How does a small helical protein grip a surface that is largely greasy but studded with charges? The site on this cytochrome b5 domain-containing protein, from a Myxococcales bacterium, mixes aliphatic and aromatic side chains with lysines. A partner has to cover the nonpolar patches without leaving charged groups stranded, away from water or an opposite charge.

Target sequence: MGLLDKIVQNTKFVAKAVRAATRERVQPAPREPLPKGEARDYTADELRGYDGSDKTRPVLLAIEGRVFDVTHGRSFYGKGGPYEMFAGRECAVALAKMSFDEADVHGDTSVLDDFERGKLNDWLETFEGKYVELGKLVS

Starting binder, a 69-residue minibinder with three helices: MSVAEQVIDEMRKDFLKVVQGKMSIREYKEKWEKRIEELKEEGKISEKEAKMLKEVLHNNLQAVMMPMI

Here is the predicted structure of the unmutated complex.
Amino acid sequence: MGLLDKIVQNTKFVAKAVRAATRERVQPAPREPLPKGEARDYTADELRGYDGSDKTRPVLLAIEGRVFDVTHGRSFYGKGGPYEMFAGRECAVALAKMSFDEADVHGDTSVLDDFERGKLNDWLETFEGKYVELGKLVS
Amino acid sequence: MSVAEQVIDEMRKDFLKVVQGKMSIREYKEKWEKRIEELKEEGKISEKEAKMLKEVLHNNLQAVMMPMI
């Protein structure tokens, strides 16, 4: 089997494995109201206070200066979650690069190539459909 | 079986651990970025093969991350 055939087979394998894993996952709706972020603009300092460390507060993040309430995604963005480093922060570049490096948790998208820009746009579309946008990140 | 093909087989085994929650996405990414670069520097895979393997890794990461965001 050649390398290209192996790559194609791998693509089919991972798609199937993810579909099976996500099909089996069921998350019950919360029984209690979740804390909600206020619809307003936020400073970077304010945003850091919504990093998921306080369970009585919403979890917020920013993507290209757009602030999203990701409290419904606390399993991902809260402490112990796979994306905890994004909570309370501007994370456009980290999302675009699929990066977990602290140095990439920022919003200077001038560092992105066309492929990474396309990935960022795909992530933004998902956030727009899934989470409430509260306002802009200011200063 | 080439070294590059063997890498794909090993990445698939680890990918199952990731979807099962036994290995984090971060661990998976870091392990295989490092391993691919080491193999290239050791001359065991070509620069072209290393690029192809990095693309496989990025596609695998996207496949698991997209439904979890």

The structures and outcomes described here are unverified predictions from a structural model, and none has been measured. Each variant is built on, and compared with, the best design so far, called the working design. Substitutions are always in the binder.

We begin with A4M and I69V. In helix 1, A4 rests on the target's L3, while the terminal I69 packs against the target's Y83, W123 and F127. The variant ranks worse. It yields no reliable bound arrangement, so we cannot tell whether added bulk at one end or lost bulk at the other is responsible.

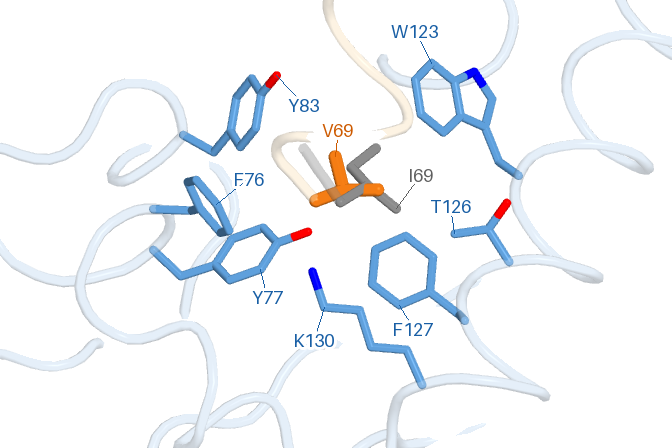
I69V near the target's Y83, W123 and F127, with the old side chain gray, the new one orange and target residues blue. Here and below, any dashes link polar atoms that lie close in one sampled model; some don't hold up in repeat predictions, and the text doesn't count them.

Consider R12M with L61M. R12, in helix 1, lies on the target's F13, close to the like charge of its K6; L61, in helix 3, only grazes the target's M98. This pair ranks better and becomes the working design. M12 now packs on the target's Q9, N10 and F13, and M61 reaches its F100. Relief of charge repulsion and fuller nonpolar contact are both plausible causes, though neither substitution is tested alone.

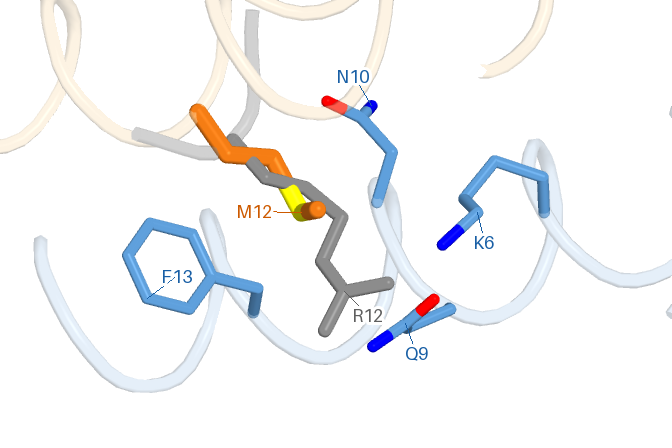
R12M beside the target's K6, Q9, N10 and F13.

D9W and M12Y both put aromatic rings on helix 1, where D9 forms a salt bridge with the target's K6 and M12 covers its Q9, N10 and F13. Together they are predicted to be very harmful. No dependable complex emerges, perhaps because the salt bridge is gone or because the rings crowd the facing helix.

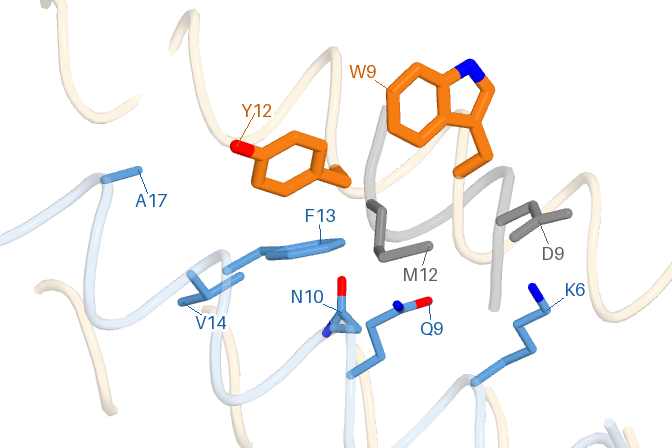
M12Y and D9W opposite the target's K6, N10 and F13.

Next come I25W and M68Y. I25, in helix 2, touches the target's F100, and M68, in the binder's tail, sits among the target's T22, F76, P82 and Y83. The result ranks worse. W25 leaves F100 for P82, while Y68 gives up P82 and gains a backbone hydrogen bond to the target's K130. The larger rings seem to rearrange the packing without improving it.

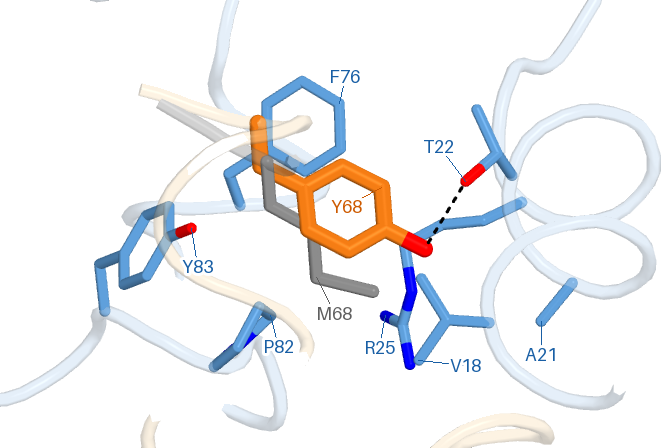
M68Y among the target's T22, F76, P82 and Y83.

E5N changes a helix 1 residue that packs on the target's G2, L3 and K6 and hydrogen bonds to the L3 backbone. It is predicted to be harmless but brings no gain, so E5 stays. N5 still touches K6 and bonds to the backbone of the target's M1 instead, suggesting that a negative charge is dispensable here.

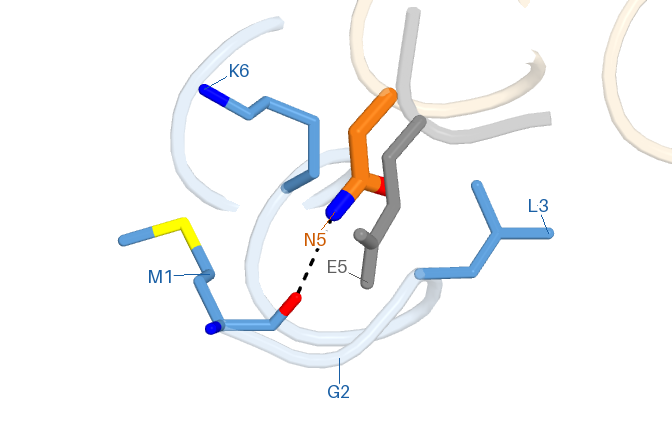
E5N beside the target's M1, G2, L3 and K6.

At the end of helix 3, M66K replaces a methionine that now leans on the target's M98. The variant ranks far better and is carried forward. K66 lies against the target's W123, and elsewhere the binder's R26, K29 and E55 pick up the target's F100, M98 and F115, respectively, while M61 loses F100. Lysine can lay its hydrocarbon stem on a ring while its charge stays in water, which may suit this spot. The wider resettling could matter as much.

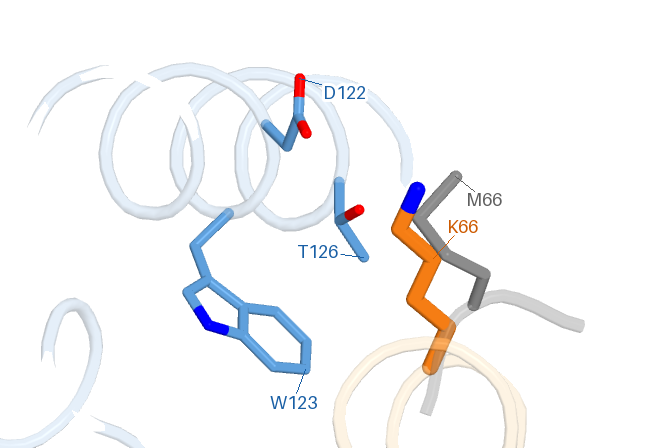
M66K near the target's D122, W123 and T126, with the old binder laid onto the new pose.

Now take L16F with E55W. L16, in helix 1, packs on the target's F13, and E55, in helix 3, on its F115. The combination ranks far worse. Each new ring keeps the same partner, but the binder's H58 and N59 lose F115, and its Q62 stops packing on the target's K119. One reading is that the extra bulk props helix 3 away from the surface.

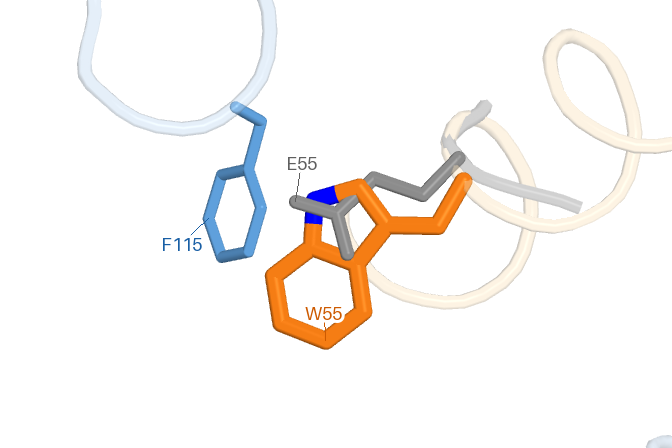
E55W next to the target's F115.

P67A and I69M both alter the tail. P67 rests on the target's V18 and T22, and I69 on its Y83, W123 and F127. The prediction is that the pair is harmful. A67 hardly reaches those partners, whereas M69 trades F127 for the target's Y77, F86 and L95. Losing proline's packing and rigidity is a possible cause, since a floppier tail costs more to order.

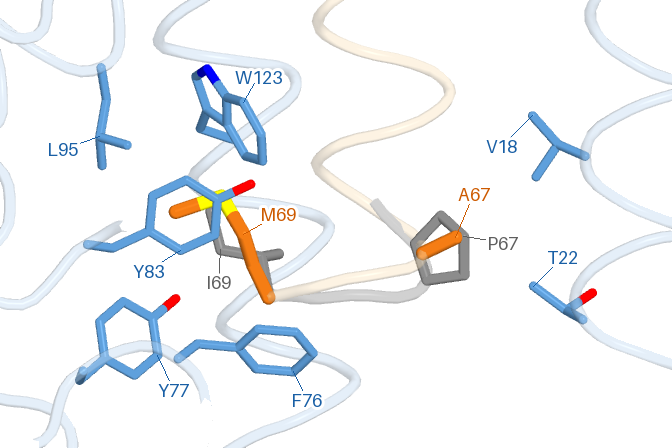
I69M and P67A with the target's V18, T22, Y83 and W123.

M1E and Q20S, at the N-terminus and in helix 1, replace residues that make no lasting contact with the target. This variant ranks better, and both substitutions join the working design. E1 forms a salt bridge with the target's K6, while S20 stays out of contact. The new charge pair is the likelier explanation, although an indirect effect of S20 cannot be excluded.

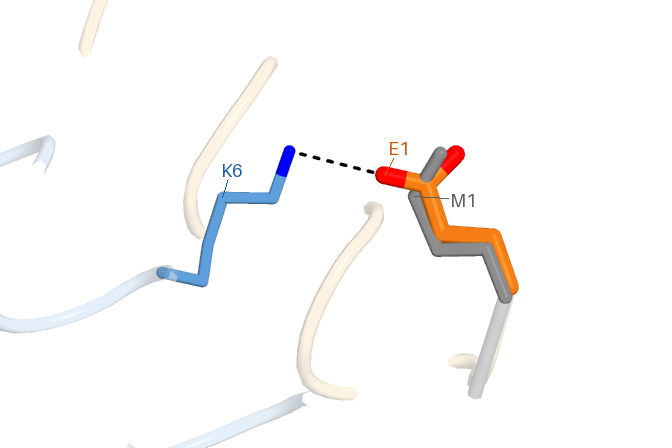
M1E beside the target's K6.

F15W is paired with E55D. In helix 1, F15 spans the target's V14, A17 and V18, and E55 still lies on its F115. The substitutions are predicted to be strongly harmful. W15 adds the target's F13 and D55 keeps F115, yet the binder's H58 and N59 again lose that ring. An oversized residue at 15 or a shortened one at 55 may unsettle helix 3.

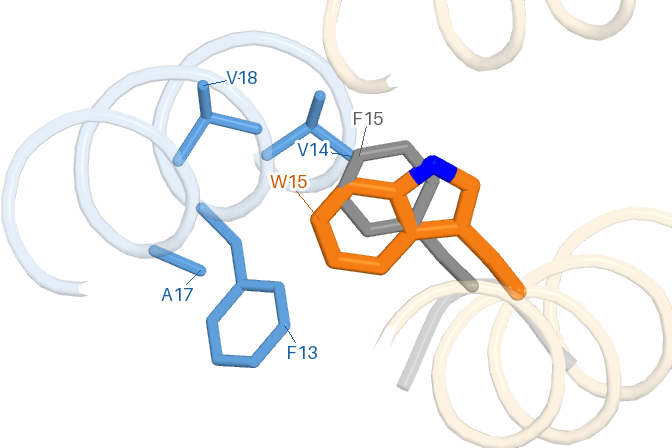
F15W against the target's F13, V14, A17 and V18.

V64P changes a helix 3 residue that just brushes the target's V18. It ranks far worse, with no trustworthy placement of the binder. Proline lacks the amide hydrogen that a helix needs, so it probably distorts the segment leading into the tail.

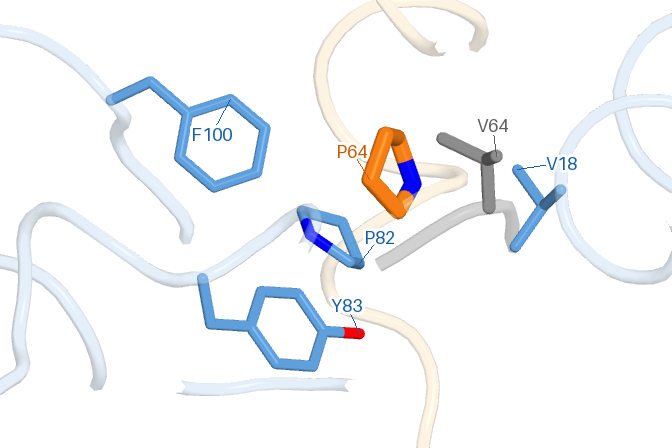
V64P near the target's V18, P82, Y83 and F100.

Back in the tail, we try P67Y and M68L. P67 now only skims the target's V18, T22 and K130, and M68 packs on its F76. The variant ranks far worse. Y67 packs on V18, L68 spreads over the target's V18, A21, T22, F76 and Y83, and both form backbone hydrogen bonds. However, the contacts that the binder's R26, K29 and E55 gained with M66K disappear. The tail may be gaining its grip at the expense of the rest.

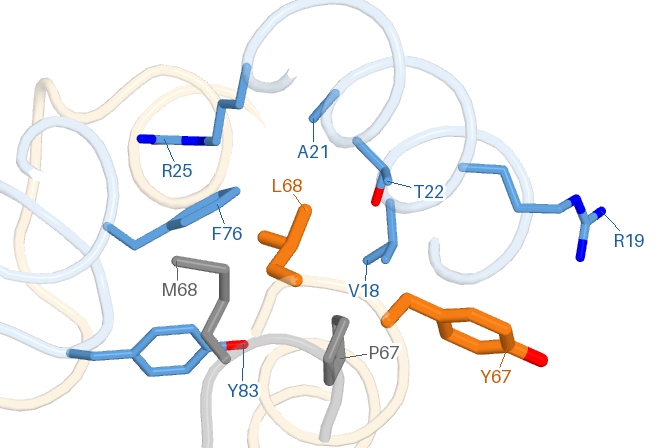
M68L and P67Y near the target's V18, T22, F76 and Y83, with the old binder laid onto the new pose.

M12D and V19T make helix 1 more polar. M12 covers the target's Q9, N10 and F13, and V19 is in glancing contact with its A21. These changes are predicted to be very harmful. D12 hydrogen bonds to N10, T19 makes a backbone hydrogen bond to the target's R25, and the whole binder shifts. Stripping water from a carboxylate beside F13 may cost more than the new bonds repay.

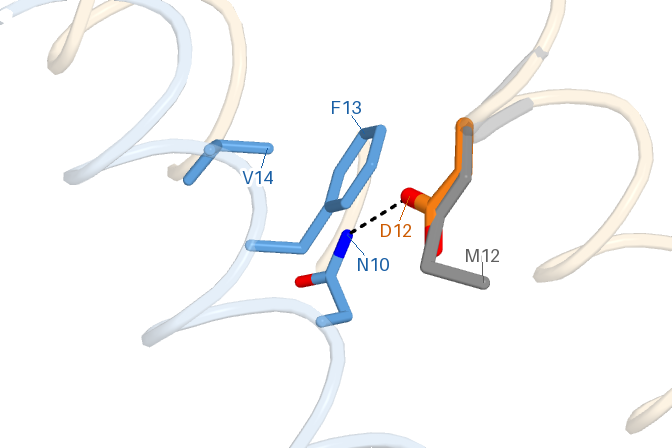
M12D by the target's N10, F13 and V14, with the old binder laid onto the new pose.

I69M returns on its own, replacing the isoleucine packed on the target's Y83, W123 and F127. The ranking is essentially unchanged, and I69 is retained. M69 again swaps F127 for Y77, F86 and L95 and keeps the backbone hydrogen bonds to the target's K130 and Y131. This pocket apparently accepts either shape, which points to P67A as the problem in the earlier pair.

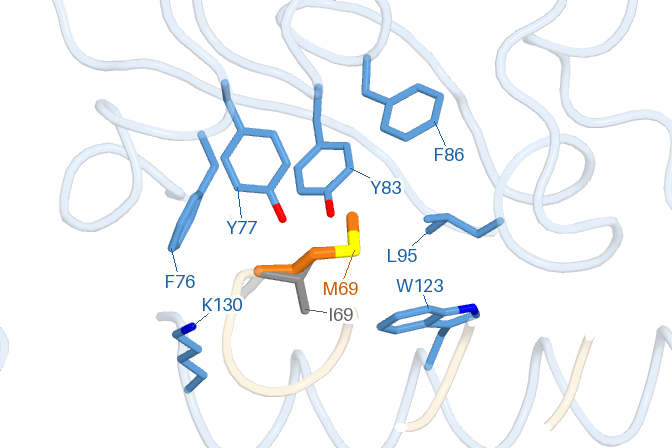
I69M among the target's Y77, Y83, F86, L95 and W123.

F15M and I69L change the residue lying across the target's V14, A17 and V18 and the one in that aromatic pocket. The pair ranks far worse. M15 holds only V14, while L69 exchanges F127 for Y77 and keeps its backbone bonds. Since the pocket tolerates methionine, suspicion falls on the lost ring at 15, though leucine is not cleared.

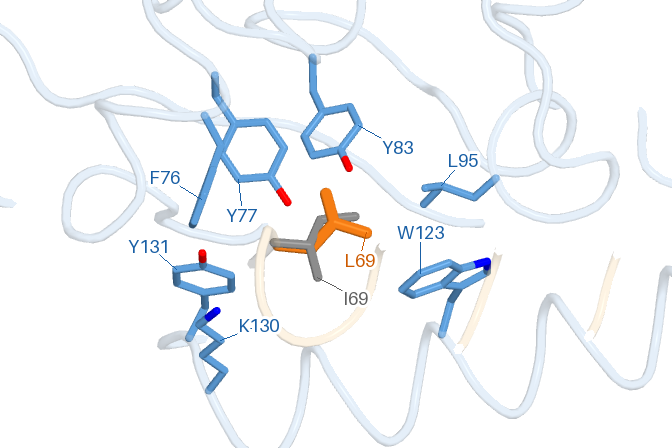
I69L among the target's Y77, Y83, W123 and K130.

With F15I and M68E, the old side chains touch the target's V14, A17 and V18 and its F76, respectively. The predicted effect is harmful. E68 keeps F76 and adds a salt bridge to the target's R25 and a hydrogen bond to its Y83, but I15 reaches only V14. Thinner coverage at 15 may outweigh those polar gains.

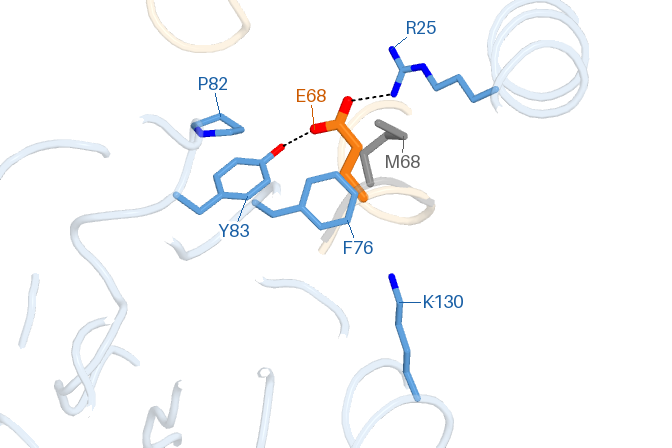
M68E near the target's R25, F76 and Y83.

In helix 3, M52I and H58N replace residues that pack on the target's L3 and on its M98 and F115, respectively. The variant ranks worse. I52 adds the target's I7 and N58 keeps both partners, so the contacts offer no clear explanation. Both new residues are relatively poor helix formers, which might contribute.

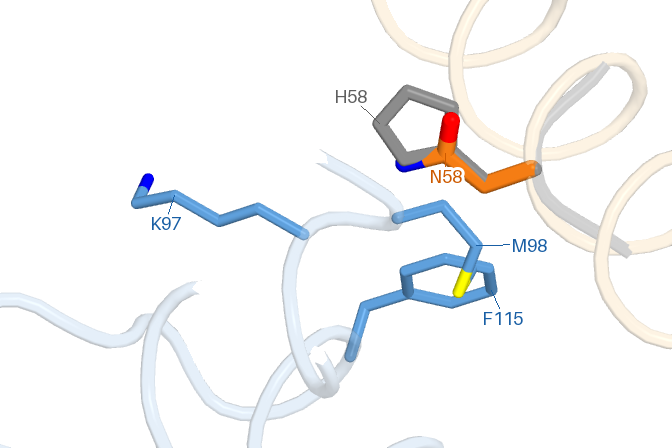
H58N beside the target's K97, M98 and F115.

I25V trims the helix 2 side chain resting on the target's F100. It is predicted to be harmless, with no advantage, and is not adopted. V25 scarcely reaches F100, so this contact probably contributes little.

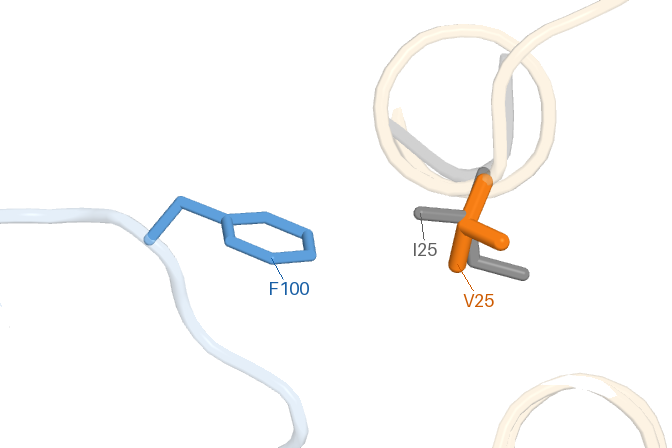
I25V next to the target's F100.

The best design overall carries M1E, R12M, Q20S, L61M and M66K. It ranks far better than the start, and its interface is predicted with confidence.

Final binder: ESVAEQVIDEMMKDFLKVVSGKMSIREYKEKWEKRIEELKEEGKISEKEAKMLKEVLHNNMQAVMKPMI

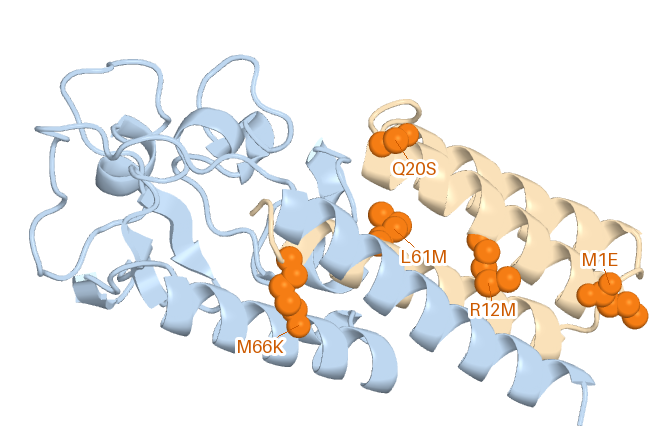
The final complex, with the target pale blue, the binder pale orange and side chains that differ from the start shown as orange spheres.

What, then, does this target want? Along helix 1, the predictions favor acidic residues at binder positions 1 and 9 to pair with the target's K6, an uncharged, flexible methionine at 12 against its F13, and phenylalanine at 15 across its V14, A17 and V18. Along helix 3, they favor keeping the binder's E55, H58 and N59 on the target's F115, Q62 hydrogen bonded to its K119, and M65 and K66 on its W123. Lysine at 66 is the best-supported single gain. In the tail, they favor proline at 67 and isoleucine or methionine at 69, in the pocket lined by the target's Y83 and W123. Binder positions 5 and 25 tolerate the smaller residues tried.

The predictions argue against proline at 64 and, less firmly because these substitutions came in pairs, against charge at 12, resizing 15 or 55, and adding large rings around the interface. An extra contact appears to be worth little if it loosens the ones already there.